Biochemist: Our target is an ArsR-type helix-turn-helix domain from Blastopirellula: MATFPSQNSAVDTESLAQTDEARISAAALFHALGDPARLQLATLLIHRELCVSQLAELVDDSLPAVSQRLKLLKQERIVKARRDGKHVYYQLDDDHIATLVINALAHAEESR

The starting binder is a nanobody, numbered sequentially along its chain: QVKLEESGGGLVQAGGSLRLSCAASGSTSTIILMGWFRQAPGKEREFVADIIIKTDSGYYADSVKGRFTIYRDNYKNTVYLQMNSLKPEDTAVYYCNALSIYLPEDYWGQGTQVTVSS

Structure prediction before any mutation:
Amino acid sequence: MATFPSQNSAVDTESLAQTDEARISAAALFHALGDPARLQLATLLIHRELCVSQLAELVDDSLPAVSQRLKLLKQERIVKARRDGKHVYYQLDDDHIATLVINALAHAEESR
Amino acid sequence: QVKLEESGGGLVQAGGSLRLSCAASGSTSTIILMGWFRQAPGKEREFVADIIIKTDSGYYADSVKGRFTIYRDNYKNTVYLQMNSLKPEDTAVYYCNALSIYLPEDYWGQGTQVTVSS
Repeated sequence: MATFPSQNSAVDTESLAQTDEARISAAALFHALGDPARLQLATLLIHRELCVSQLAELVDDSLPAVSQRLKLLKQERIVKARRDGKHVYYQLDDDHIATLVINALAHAEESR
Repeated sequence: QVKLEESGGGLVQAGGSLRLSCAASGSTSTIILMGWFRQAPGKEREFVADIIIKTDSGYYADSVKGRFTIYRDNYKNTVYLQMNSLKPEDTAVYYCNALSIYLPEDYWGQGTQVTVSS
């Protein structure tokens, strides 16, 4: 994949930098999902909100460990949080994230 | 696949009680979470309660905490919602929901009407 302009155009380098920024951000998103434990949390959230306590029980891990994974996913805009009283509920950030996770899992299932 | 069948809805006076049942059939060993959502006319569907199958831990929306109890019967793959001290604002169609370990699948029942008269 070549990024070098081939010829005869005054390419706007600021546009190219913006394109590179999007690609870098997308790569960070894939990196954050590239861990099975973090992917498992994202998968559980495909269809509904769950609080940290529920997620910890479902994945059979400690509250601190699950909270740490959720924080990383939130930093990369994979999940978002809302506070409801003493509980923090997590959900997938938007439908694009849900589609991405669903497609990855569907593809993996096809390989037997 | 998992099939969910709700029952137990009906008409009850304020302060009364109902017990909803949700029976799961099919590939039920894949279910990790079962619960209830409700939807009143013109409103979005909202969480009521759910139970984690592995631990029998129940979780509740603040609006129902202390009045509703979720529990299950291991032998029949059935989850129950005991609803006490019912209020007119509890009036809604109640939907059973199940989350499968083979994500991204979740399953919904057809709903059962609960009507609480003042």

Where does it sit?

Structural biologist: Over the target's loop at His47 and Arg48, and the following helix bearing Gln54, Glu57 and Leu58. All structures and binding effects here are a model's predictions, not measurements. Each mutant alters the nanobody and is compared with the working design, the best so far.

Biochemist: Briefly: isoleucine 32 to tryptophan, proline 104 to leucine, and binding?

Structural biologist: Predicted to impair it greatly. Ile32 in CDR1 rests on target Leu58, while Pro104 in CDR3 meets target Ile46 and hydrogen-bonds through its backbone to His47. The mutant has no reliable pose; crowding or a looser loop could be responsible.

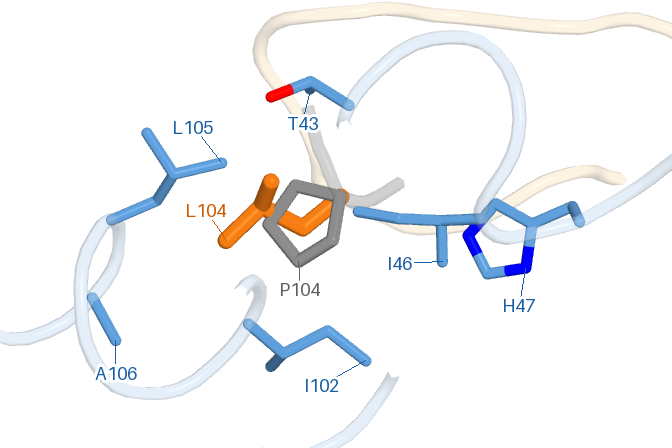
Proline 104 to leucine near target Ile46 and His47, with the old side chain gray, the new orange and target residues blue. These views use one predicted model apiece and draw its polar contacts as dashes; the text counts only contacts that most of the models share.

Biochemist: Suppose we introduce leucine 103 to tyrosine and aspartate 106 to tyrosine. What happens?

Structural biologist: Predicted binding drops sharply. In CDR3, Leu103 grazes target Leu105 and Asp106 lies against target His47. No convincing complex forms, perhaps because two added rings are hard to accommodate.

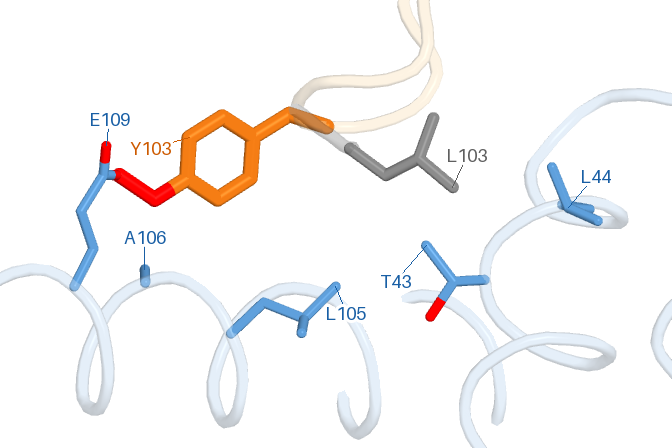
Leucine 103 to tyrosine near target Leu105 and Ala106.

Biochemist: How would you describe the impact of leucine 33 to tryptophan with leucine 103 to phenylalanine?

Structural biologist: Strongly negative, the model suggests. Leu33 in CDR1 leans on target Arg48, and Leu103 skims target Leu105. Both stay hydrophobic but grow, and the placement becomes uncertain, possibly through crowding.

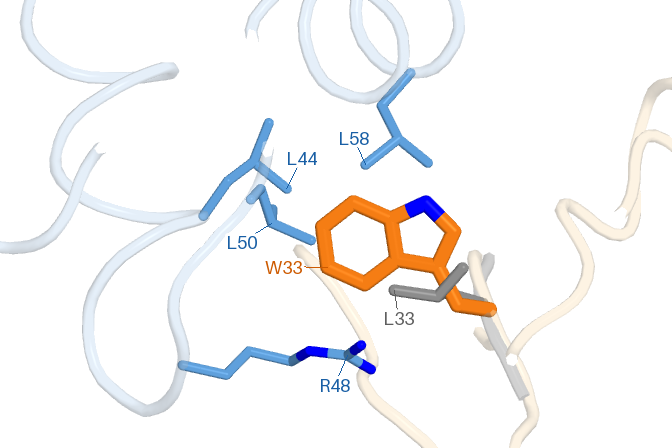
Leucine 33 to tryptophan, overlaid on the earlier design's pose, near target Arg48 and Leu58.

Biochemist: And isoleucine 52 to serine with threonine 55 to leucine?

Structural biologist: Expected to impair binding badly, with no dependable pose. In CDR2, Ile52 covers target Gln54, Glu57 and Leu58, and Thr55 hydrogen-bonds to that glutamate. Serine offers less packing surface, and leucine has no hydroxyl.

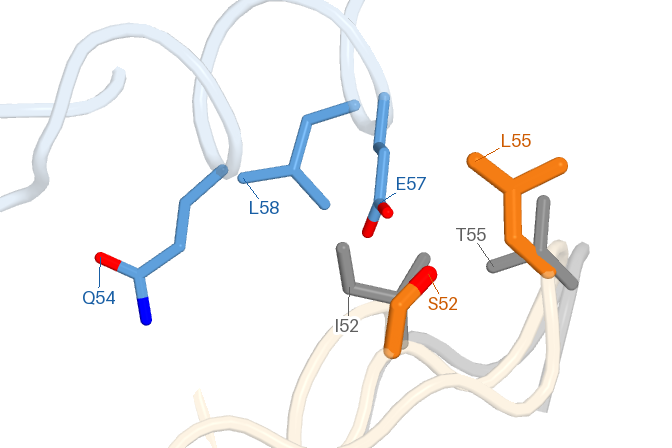
Isoleucine 52 to serine and threonine 55 to leucine near target Gln54, Glu57 and Leu58.

Biochemist: What happens with tyrosine 59 to glutamate and proline 104 to valine?

Structural biologist: Predicted binding falls steeply, and the docking is unresolved. Tyr59 in CDR2 spans target Cys51, Ser53, Gln54 and Glu57, hydrogen-bonding to the last. Glutamate might repel that acid, while valine loses proline's rigidity beside target Ile46.

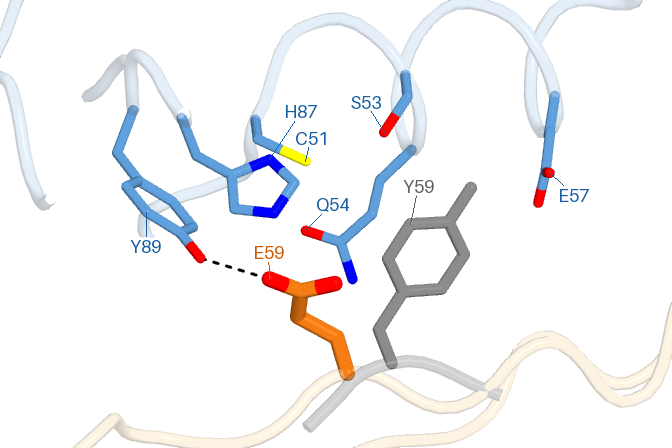
Tyrosine 59 to glutamate near target Cys51, Ser53, Gln54 and Glu57.

Biochemist: What is the impact of aspartate 50 to asparagine with leucine 103 to isoleucine?

Structural biologist: Negative, by prediction. Asp50 in CDR2 salt-bridges target Arg48 and hydrogen-bonds to Gln54; neutral asparagine keeps only the hydrogen bond. The arginine leaves nanobody Leu33, Phe37 and Asn97 for Leu99 and a salt bridge with Asp106, suggesting that Asp50's charge holds it in place. Meanwhile, position 103 shifts from target Leu105 to Thr43.

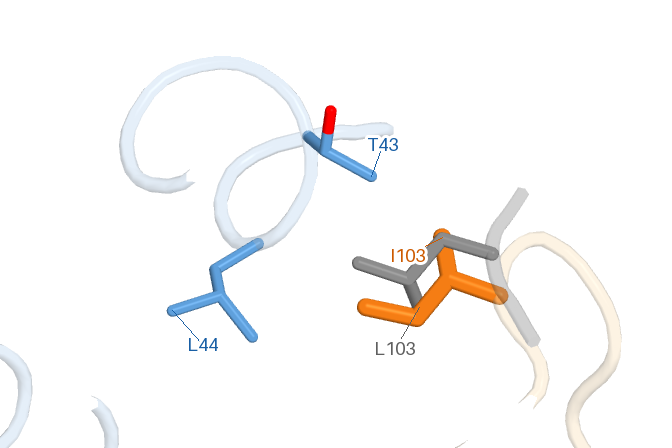
Leucine 103 to isoleucine near target Thr43 and Leu44.

Biochemist: Briefly: isoleucine 32 to glutamine plus aspartate 50 to tyrosine?

Structural biologist: Modelled binding is severely impaired, with no trustworthy arrangement. Glutamine puts a polar group where isoleucine meets target Leu58, and tyrosine cannot supply the charge that pairs with target Arg48.

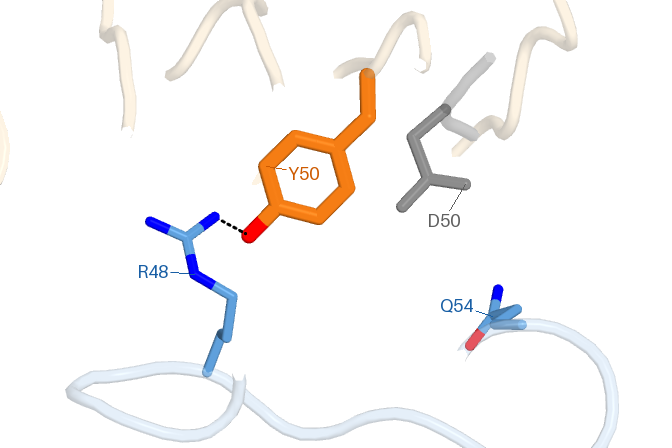
Aspartate 50 to tyrosine near target Arg48 and Gln54.

Biochemist: Suppose aspartate 50 to tyrosine comes with serine 57 to lysine.

Structural biologist: Expected binding decreases greatly. Ser57 in CDR2 hydrogen-bonds to target Glu57. Lysine could in principle pair with that acid, but Asp50's bridge to target Arg48 is gone too, and no credible pose emerges.

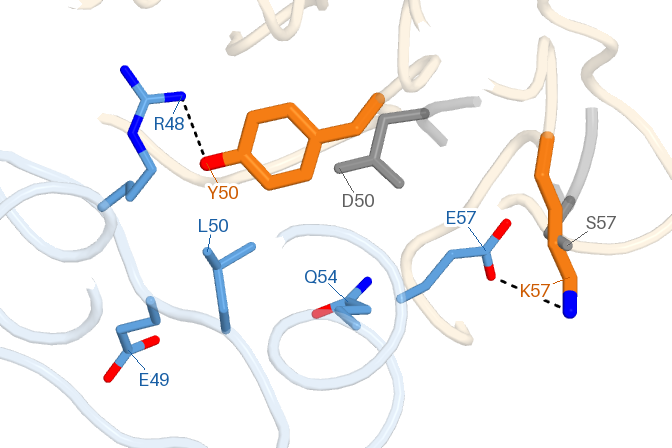
Aspartate 50 to tyrosine and serine 57 to lysine near target Arg48, Gln54 and Glu57.

Biochemist: How would you describe tyrosine 59 to arginine with asparagine 97 to proline?

Structural biologist: Very negative in the prediction, which cannot place the nanobody reliably. Arginine suits target Glu57's charge but lacks Tyr59's ring. Proline removes Asn97's side-chain amide, the CDR3 residue's likely means of hydrogen-bonding to target Arg48, and may distort the backbone.

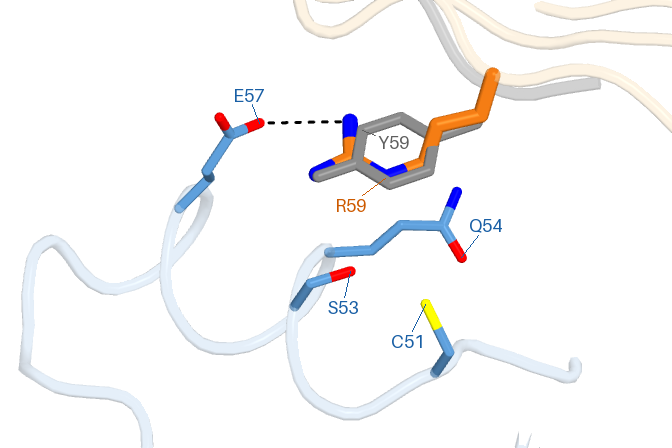
Tyrosine 59 to arginine near target Ser53, Gln54 and Glu57.

Biochemist: And threonine 28 to isoleucine with glutamate 105 to threonine?

Structural biologist: Predicted to improve binding, so this becomes the working design. Position 28 in CDR1 makes no steady contact either way. In CDR3, Glu105 only brushes target His47, whereas the shorter threonine hydrogen-bonds to it. Pro104's backbone bond to that histidine goes, and Leu103 gains packing on target Ala106. CDR3 may sit better, though the two mutations aren't separated.

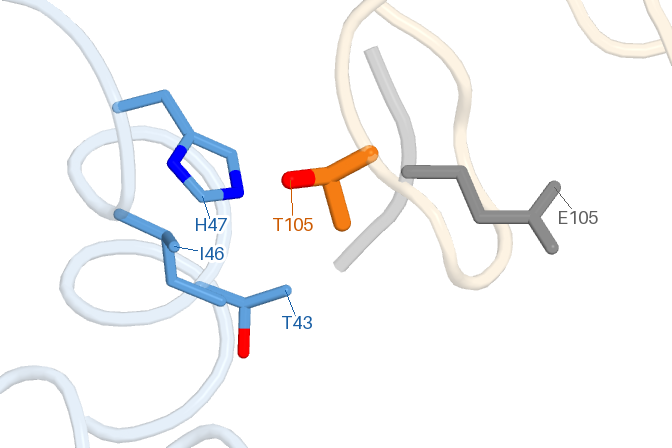
Glutamate 105 to threonine near target Thr43, Ile46 and His47.

Biochemist: From there, what happens with leucine 103 to isoleucine and aspartate 106 to glutamine?

Structural biologist: Predicted binding decreases. Ile103 adds target Ile102 to leucine's partners, Leu105 and Ala106. Gln106 still lies against target His47, now also bonding to its backbone and touching Arg48. Thr105 loses its hydrogen bond to the histidine, which may matter, but the contacts don't clearly explain the decline.

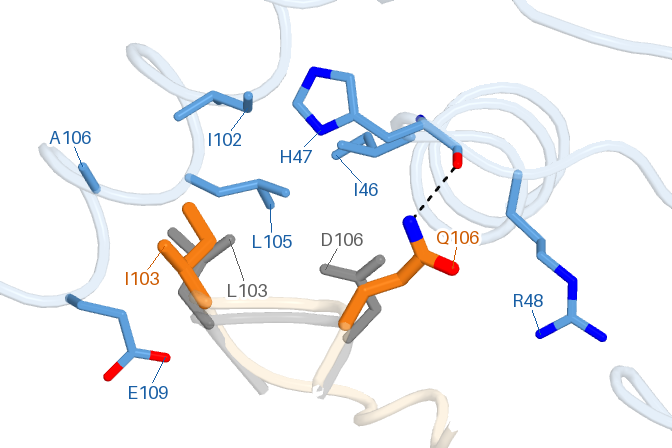
Leucine 103 to isoleucine and aspartate 106 to glutamine near target His47, Arg48, Ile102 and Leu105.

Biochemist: What is the impact of aspartate 50 to tyrosine with tyrosine 59 to threonine?

Structural biologist: Heavily negative, the model says, leaving the pose in doubt. The charge facing target Arg48 disappears, and threonine is probably too short to cover target Cys51, Ser53, Gln54 and Glu57.

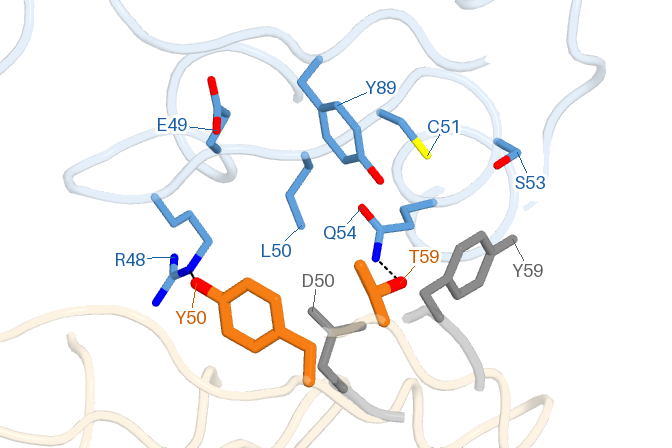
Aspartate 50 to tyrosine and tyrosine 59 to threonine near target Arg48, Cys51 and Gln54.

Biochemist: Briefly: leucine 33 to valine plus serine 57 to valine?

Structural biologist: Computed binding is much impaired, with no settled complex. Valine shortens Leu33's reach toward target Arg48 and lacks Ser57's hydroxyl for target Glu57. Either loss could matter.

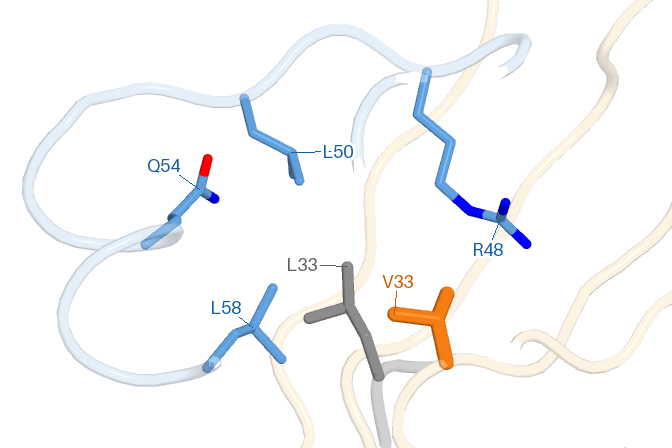
Leucine 33 to valine near target Arg48 and Leu58.

Biochemist: Suppose we introduce tyrosine 59 to leucine and aspartate 106 to tryptophan.

Structural biologist: Expected binding plummets, and no firm pose remains. Leucine can pack but cannot replace tyrosine's hydrogen bond to target Glu57, while tryptophan may be too bulky beside target His47.

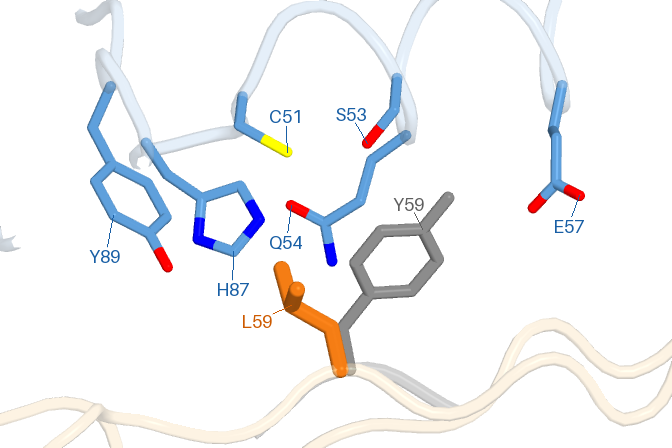
Tyrosine 59 to leucine near target Ser53, Gln54 and Glu57.

Biochemist: How would you describe leucine 33 to tryptophan with aspartate 50 to isoleucine?

Structural biologist: Strongly negative by prediction, without a believable docking. Both original residues contact target Arg48. Tryptophan adds bulk there, and isoleucine offers neither the salt bridge nor the hydrogen bond to target Gln54.

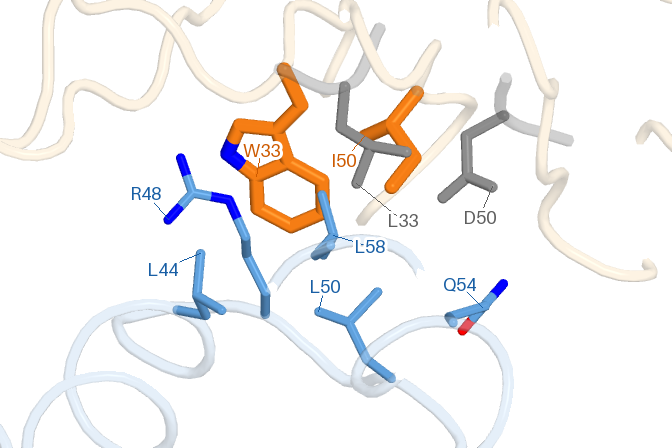
Leucine 33 to tryptophan and aspartate 50 to isoleucine near target Arg48 and Gln54.

Biochemist: And lysine 54 to arginine with isoleucine 101 to aspartate?

Structural biologist: Predicted to improve binding; both enter the working design. Lys54 in CDR2 salt-bridges target Asp60. Arginine keeps that bridge, packs against the aspartate and hydrogen-bonds to target Glu57's backbone, plausibly thanks to its broad guanidinium group. Position 101 in CDR3 goes from no steady contact to grazing target Thr43, and may also contribute.

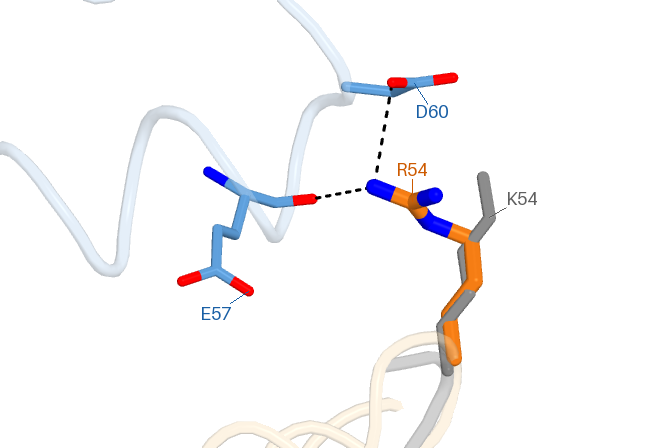
Lysine 54 to arginine near target Glu57 and Asp60.

Biochemist: What happens with arginine 54 to glutamine and threonine 105 to tyrosine?

Structural biologist: Predicted binding decreases sharply. Neutral Gln54 loses arginine's hold on target Glu57 and Asp60. Thr105, by now only skimming target Thr43, Ile46 and His47, gives way to a ring against target Thr43, Ile46 and Leu105, while Leu103 moves from that leucine to Glu109. The new packing apparently cannot offset the losses.

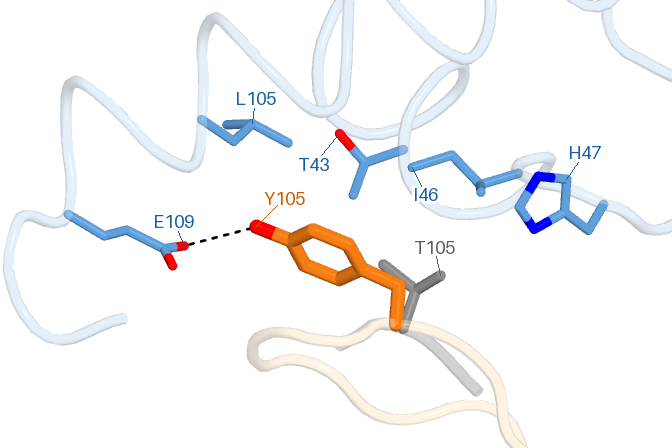
Threonine 105 to tyrosine near target Thr43, Ile46 and Leu105.

Biochemist: Which design is best overall?

Structural biologist: The one carrying Ile28, Arg54, Asp101 and Thr105, predicted to bind far better than the start, with a moderately confident interface: QVKLEESGGGLVQAGGSLRLSCAASGSISTIILMGWFRQAPGKEREFVADIIIRTDSGYYADSVKGRFTIYRDNYKNTVYLQMNSLKPEDTAVYYCNALSDYLPTDYWGQGTQVTVSS

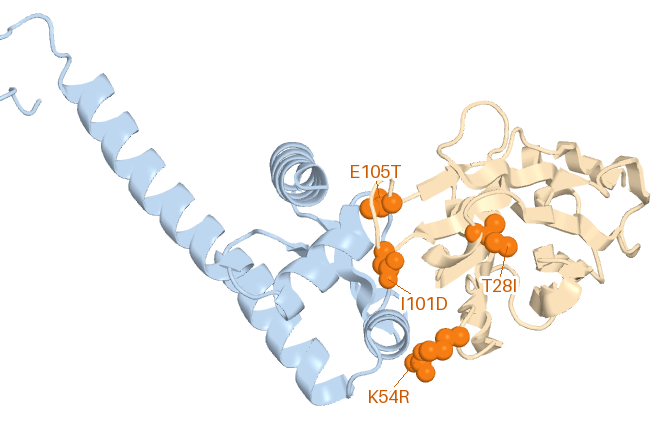
The final complex, with the target pale blue, the nanobody pale orange and side chains differing from the start as orange spheres.

Biochemist: So what does this target want?

Structural biologist: The predictions favor complementary charges: nanobody Asp50 facing target Arg48, supported by Phe37 and Asn97, and Arg54 facing target Asp60. They favor hydroxyls at Thr55, Ser57 and Tyr59 around target Glu57, with the tyrosine's ring providing broad packing. Aliphatic Ile32 and Ile52 cover target Leu58, and Leu103 meets target Ile102, Leu105 and Ala106. Near target His47, compact polar Thr105 and Asp106 are preferred.

They argue against removing the charge at nanobody positions 50 or 54, replacing Tyr59, Leu33 or Pro104, and adding large aromatics at the contacting positions tried in CDR1 and CDR3. Every mutant changes two residues, so each individual preference remains an inference.